Mutating a nanobody against a VapC45 PIN-like domain

The target is a VapC45 PIN-like domain-containing protein from Gammaproteobacteria.

Target sequence: MQIFIDENLSRNIALALHHLQTLLPEQHTIQHAIDKFGGYGTPDEIWLKTLIDEGNWVILSKDKFDKNAPEIHAFRAAGIPIFHLDKQWSKHSGWEEAMRLLKWWPDISRLVNSATQPMWYEVLWAHNPKLKGRPLKK

Starting nanobody, numbered sequentially like the target: QVQLQESGGGLVQPGGSLRLSCAASGSIDDILRMGWYRQAPGKQRELVAAIGETGSTNYADSVKGRFTISRDNAKNTVYLQMNSLKPEDTAVYYCTAILLDTLEVYWGQGTQVTVSS

In silico complex, binder last:
């Protein structure tokens, strides 16, 4: 799968995850928003529609989507799972984010590979991995 | 106020072919993505194939090489050519459409495909 990381997470974290993914059995690629869109500040409407048009994406994001908004239904219809980093992630340093995300990454990588339907996963700021998933609303 | 009308389902023997069609009508914006999902009894609904406005396609692994999705934007219609059908392809097939401007999603009522000896 192709994993998209929005610009609210460090590009350097995305590059590190991309390289470290080769140590895991799943064959995912990781791409940061800056690299996909050629810079910062791509409006949400533009990158959301681009990913929906292409399909074959998984989203890792700090963005809050309204769970009842059209974009959530569109992600489900396009087959795009979402891993949402909860608000606690923004309260920590980039180094702390990197360490915690690396600890969780094997579980994220496995869930991306095993999902039979698009899921919303909350990625809670916790010492032990806590990935709570539910189907995206129909 | 968009309606999706599916057609082309039915009963076919293993190794046979069917062509599904789905036409969108009503208050139409441009359509960003169209596709097909299927649901067999006792199973979860799964993506079969989808096609974006730019022609990007996505297929379930179980149908790659056997199914071909195509799109006629002038008619707001998506087609699914299903070849080399197997009993495990038996399901209700649902059309979907995602509108470009609003990202609103519409679903068809479903059409039955049955592959049986």
């Amino acid at each position: 799968m192709q994993i998209f990381i929005d610009e609210n997470l460090s590009r350097n974290i995305a590059l590190a995850l991309h390289h470290l993914q080769t140590l895991l059995p799943e064959q995912h690629t990781i791409q940061h928003a800056i690299d996909k869109f050629g810079g910062y500040g791509t409006p949400d409407e533009i990158w959301l529609k681009t990913l929906i048009d292409e399909g074959n994406w998984v989203i890792l994001s700090k963005d809050k989507f309204d769970k009842n908004a059209p974009e959530i239904h569109a992600f489900r219809a396009a087959g795009i799972p979402i891993f949402h980093l909860d608000k606690q992630w923004s309260k920590h340093s980039g180094w702390e984010e990197a360490m915690r995300l690396l600890k969780w990454w094997p579980d994220i990588s496995r869930l991306v590979n095993s999902a039979t339907q698009p899921m919303w996963y909350e990625v809670l700021w916790a010492h032990n991995p806590k990935l709570k998933g539910r189907p995206l609303k129909k | 106020q968009v309606q999706l009308q599916e057609s082309g389902g039915g009963l076919v023997q293993p190794g046979g072919s069917l062509r599904l069609s789905c036409a969108a009508s009503g208050s139409i914006d441009d359509i960003l993505r169209m596709g097909w999902y299927r649901q067999a009894p006792g199973k979860q609904r799964e993506l079969v194939a989808a096609i974006g406005e730019t022609g990007s396609t996505n297929y379930a692994d179980s149908v790659k090489g056997r199914f071909t999705i195509s799109r006629d934007n002038a008619k707001n219609t998506v087609y699914l050519q299903m070849n080399s059908l197997k009993p495990e392809d038996t399901a209700v097939y649902y059309c979907t459409a995602i509108l470009l401007d609003t990202l609103e999603v519409y679903w068809g009522q479903g059409t039955q495909v049955t592959v049986s000896s």

All structures and binding effects here are computed predictions, and none is an experimental measurement.

Q: In the binder, L32 of CDR1 rests against target K49, I52 and D53, while the backbone of D101 in CDR3 hydrogen-bonds to target K49. What do L32Y and D101G do together?

A: They are predicted to destabilize the complex greatly, and no reliable binding geometry emerges. Tyrosine may be too bulky, or glycine may loosen the loop, but the two effects cannot be separated.

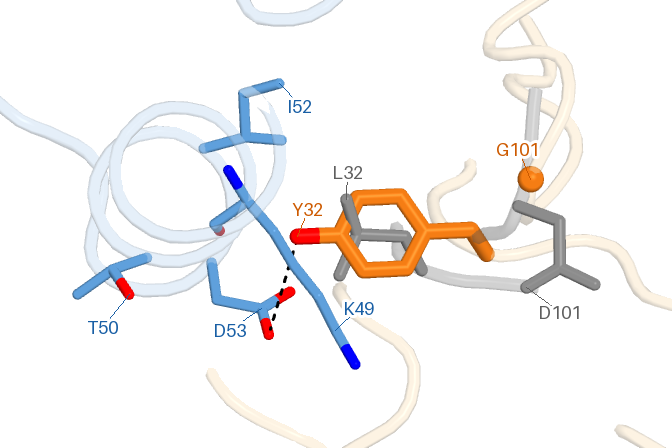
L32Y and D101G, with old side chains in gray, new ones in orange, and target K49, T50, I52 and D53 in blue. Throughout, dashed lines are the polar contacts of just the one model drawn; the text counts only contacts that most of the models share.

Q: Binder V105, in CDR3, lies against the target's helical H73, A74 and A77. How does V105Q fare?

A: This variant is predicted to destabilize the complex severely. Its placement is uncertain, but a patch with two alanines probably suits compact, nonpolar valine better than a longer polar amide.

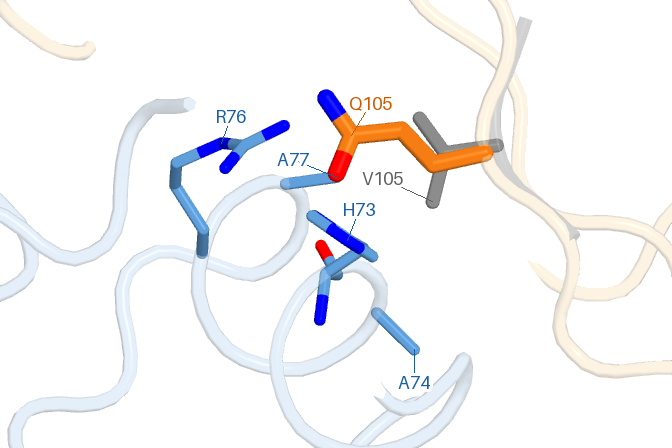
V105Q beside target H73, A74, R76 and A77.

Q: Binder N58, in CDR2, touches and hydrogen-bonds to N56 in a target loop. What follows from N58R?

A: The mutation is predicted to destabilize the complex. The new contacts cannot be assigned with confidence, though arginine's length or charge may fit this loop poorly.

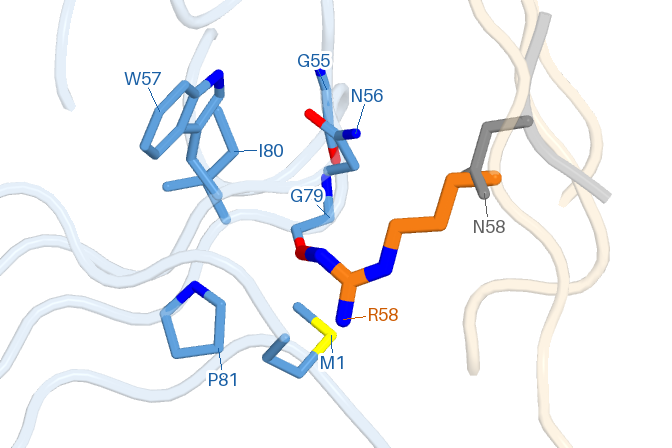
N58R with target G55, N56, W57 and nearby residues.

Q: Binder L103, in CDR3, nestles among target K49, I52, P70 and E71. What happens with L103R?

A: Strong destabilization of the complex is predicted, with no dependable pose. Although arginine could in principle pair with target E71, it gives up leucine's nonpolar fit and may repel target K49.

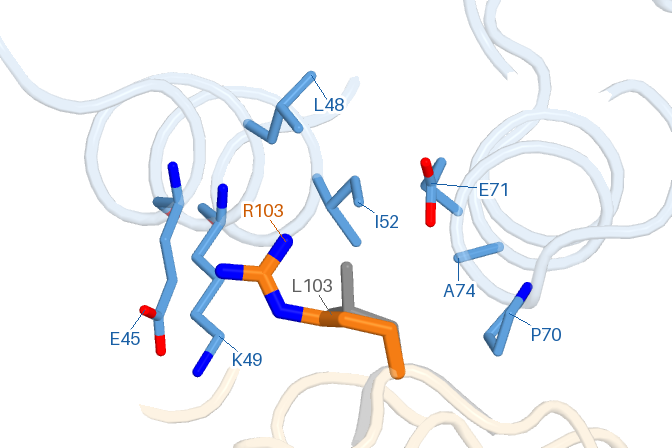
L103R laid onto the earlier design's pose, among target K49, I52, P70 and E71.

Q: And if the same leucine, among the same neighbors, undergoes L103Q?

A: This too is predicted to destabilize the complex greatly, so the starting sequence remains the working design. The pose is again unresolved. Since glutamine is neutral, lost hydrophobic packing is the likelier explanation for both variants.

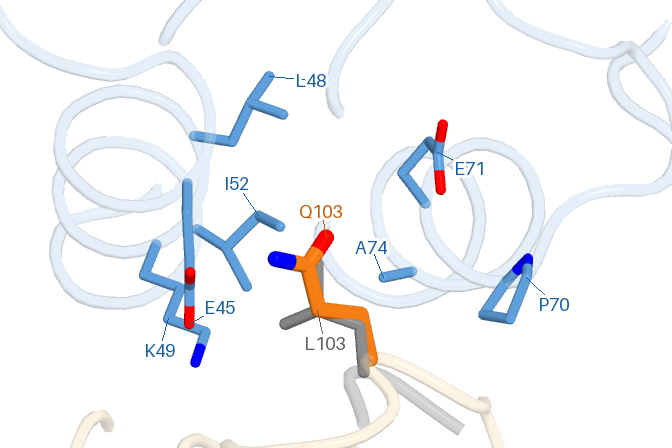
L103Q overlaid on the earlier design's pose, with target K49, I52, P70 and E71.

Q: In the binder's CDR2, G52 grazes target D53, and S56 leans on target E54. What comes of G52A with S56D?

A: The pair is predicted to destabilize the complex sharply, leaving no trustworthy geometry. Alanine may crowd a tight spot, and aspartate may repel target E54. Either or both could be responsible.

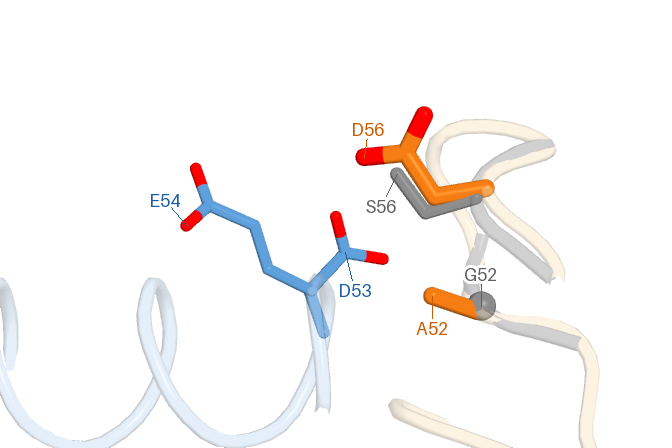
G52A and S56D placed on the earlier design's pose, near target D53 and E54.

Q: Binder T54, in CDR2, presses against target D53 and hydrogen-bonds to it through both backbone and side chain. What does T54S do?

A: It is predicted to stabilize the complex and enters the working design. Serine keeps both kinds of hydrogen bond while shedding the packing contact. The hydroxyl seems to be the useful part, and threonine's methyl may sit awkwardly beside the carboxylate.

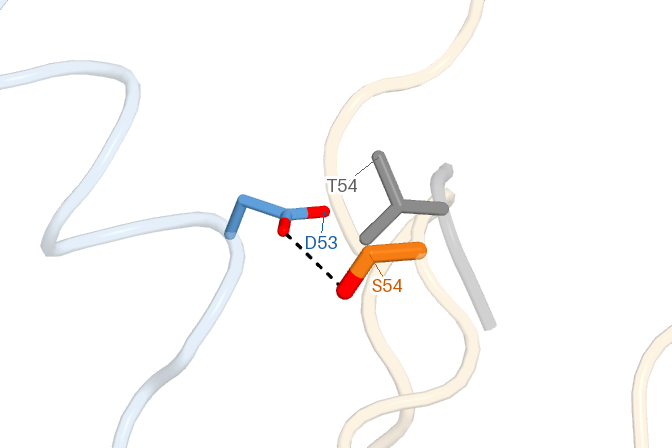
T54S next to target D53.

Q: Binder N58 now lies against the target loop at G55 and N56. How does N58Q compare?

A: Glutamine is predicted to stabilize the complex, and it is carried forward. It touches the same two residues, so the contacts do not explain the gain. Perhaps a slightly longer neutral amide fits where the still longer, charged arginine does not.

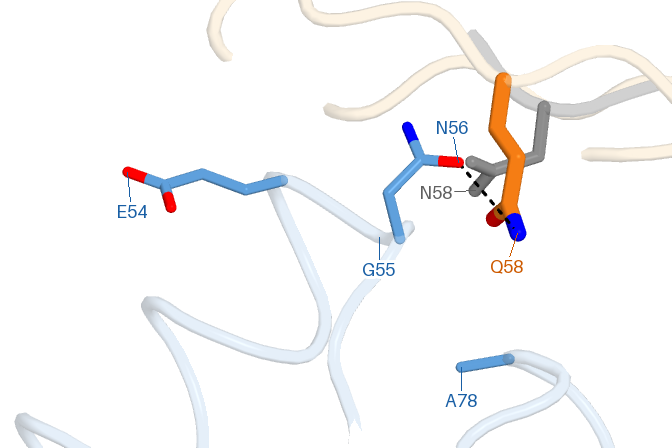
N58Q with target E54, G55, N56 and A78.

Q: Binder R33, in CDR1, lies against target I52 and A78 and hydrogen-bonds to their backbones. The backbone of binder L100, in CDR3, bonds to target K49. What about R33H plus L100F?

A: A large destabilization of the complex is predicted, and neither mutation is kept. No reliable pose is available. Histidine probably cannot match arginine's reach, but the bulk of phenylalanine could also contribute.

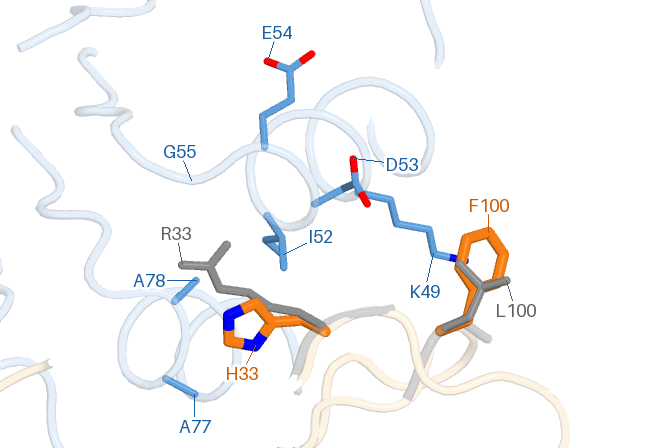
R33H and L100F superimposed on the earlier design's pose, near target K49, I52, D53 and A78.

Q: Binder E53, in CDR2, hydrogen-bonds through its backbone to target D53, with their negative charges close together. Binder T96, in CDR3, only brushes target A77. What results from E53Q and T96Y?

A: Together they are predicted to stabilize the complex, and both join the working design. Glutamine retains the backbone bond without the like charge, while tyrosine covers target A77 and hydrogen-bonds to its backbone. Relieved repulsion and added contact are both plausible causes, and this variant isolates neither.

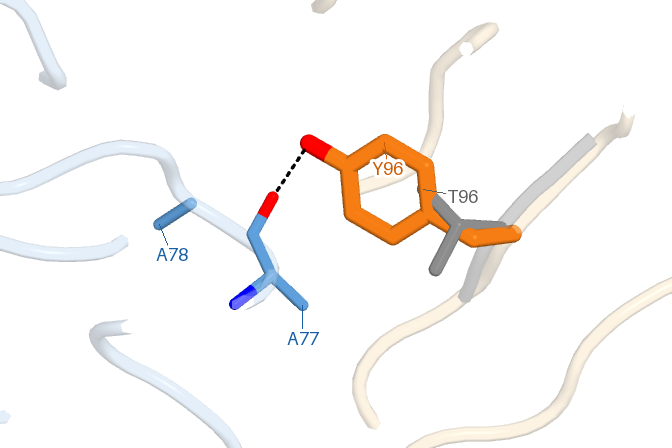
T96Y beside target A77 and A78.

Q: Binder Q53 meets target D53 through a backbone hydrogen bond. Where does Q53Y lead?

A: The predicted stability of the complex is essentially unchanged, so glutamine stays. Tyrosine preserves that bond, although one between the backbone of binder T57 and target N56 disappears. A position that works through its backbone may accept quite different neutral side chains.

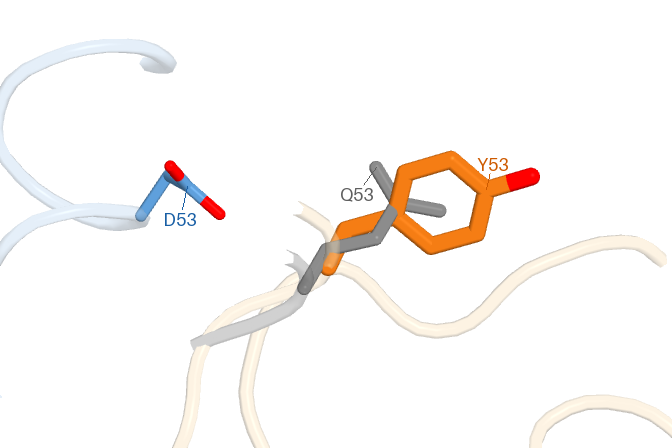
Q53Y near target D53.

Q: Binder G52 makes only glancing contact with target D53. What is the effect of G52M alone?

A: Methionine is predicted to destabilize the complex greatly and is dropped. With no credible pose, the cause is an inference: there may be no room for a side chain, or the loop may need glycine's backbone freedom.

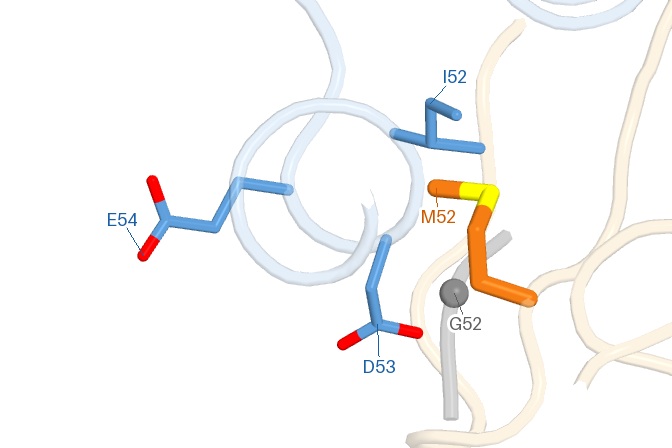
G52M with target I52, D53 and E54.

Q: Binder S56 sits against target E54. How does S56L turn out?

A: Leucine is predicted to stabilize the complex and becomes part of the working design. It still contacts target E54, while binder T57 loses its backbone hydrogen bond to target N56. The contacts alone do not account for the gain, though leucine may better cover the glutamate's nonpolar stem.

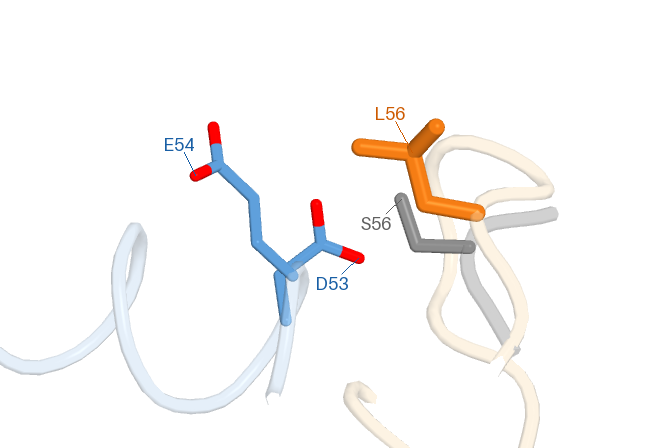
S56L beside target D53 and E54.

Q: Binder G52 still just skims target D53. What does the polar mutation G52N bring?

A: It is predicted to destabilize the complex strongly, so glycine stays. Asparagine touches target D53 and hydrogen-bonds to the backbones of target I52 and D53. Binder R33 gains a bond to the backbone of target A78, and binder Y37 and Q44 reach target L136 and P135, respectively. However, binder R33 loses its hold on target I52, and binder L32 leaves target K49. A side chain here apparently shifts the interface at a cost the new contacts cannot repay.

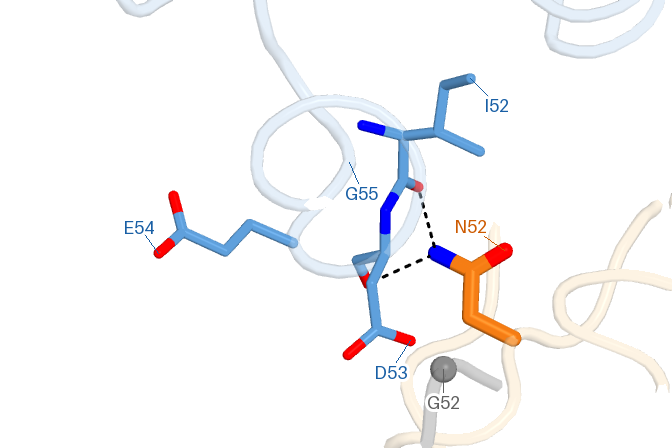
G52N among target I52, D53, E54 and G55.

Q: Binder L32 rests on the target's helical K49, I52 and D53. What happens with L32N?

A: The mutation is predicted to destabilize the complex and is not kept. Asparagine hydrogen-bonds to the backbones of target K49 and D53 and still packs against target I52 and D53. Binder I98 gains contact with target A78, but neither binder N32 nor L103 packs against target K49. Leucine's nonpolar fit is probably worth more than the added bonds.

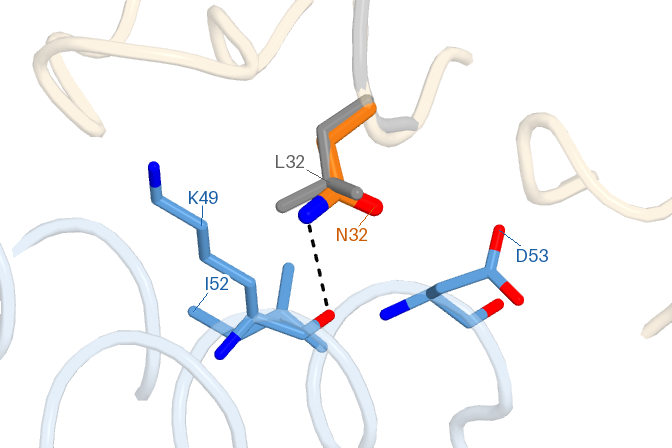
L32N with target K49, I52 and D53.

The best design overall carries E53Q, T54S, S56L, N58Q and T96Y. It is predicted to form a far more stable complex than the starting nanobody, with a confidently modelled interface.

Final sequence: QVQLQESGGGLVQPGGSLRLSCAASGSIDDILRMGWYRQAPGKQRELVAAIGQSGLTQYADSVKGRFTISRDNAKNTVYLQMNSLKPEDTAVYYCYAILLDTLEVYWGQGTQVTVSS

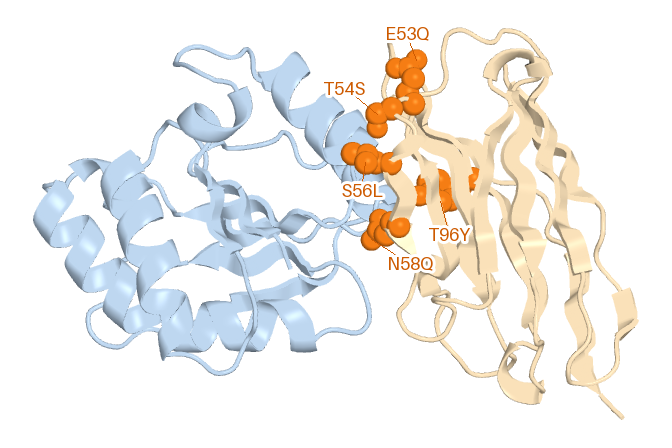
The whole final complex, with the target in pale blue, the binder in pale orange, and side chains that differ from the start as orange spheres.

Against this target, the predictions favor aliphatic side chains on the helices: binder L32 and L103 around target K49 and I52, and binder I98 and V105 over target A74 and A77. Around them, binder R33, Y37 and Y96 hydrogen-bond to the target backbone, and binder Q44 to target T116, though none of these four is tested alone. In the binder's CDR2, the favored pattern is glycine at 52, a neutral residue at 53 and a small hydroxyl at 54, all near target D53, followed by leucine at 56 against target E54 and glutamine at 58 against target N56.

The predictions argue against polar replacements for binder L32, L103 or V105, a side chain at binder position 52, and arginine at binder position 58. More tentatively, they discourage negative charge near target D53 and E54. Extra hydrogen bonds appear to be a poor trade when they cost existing packing.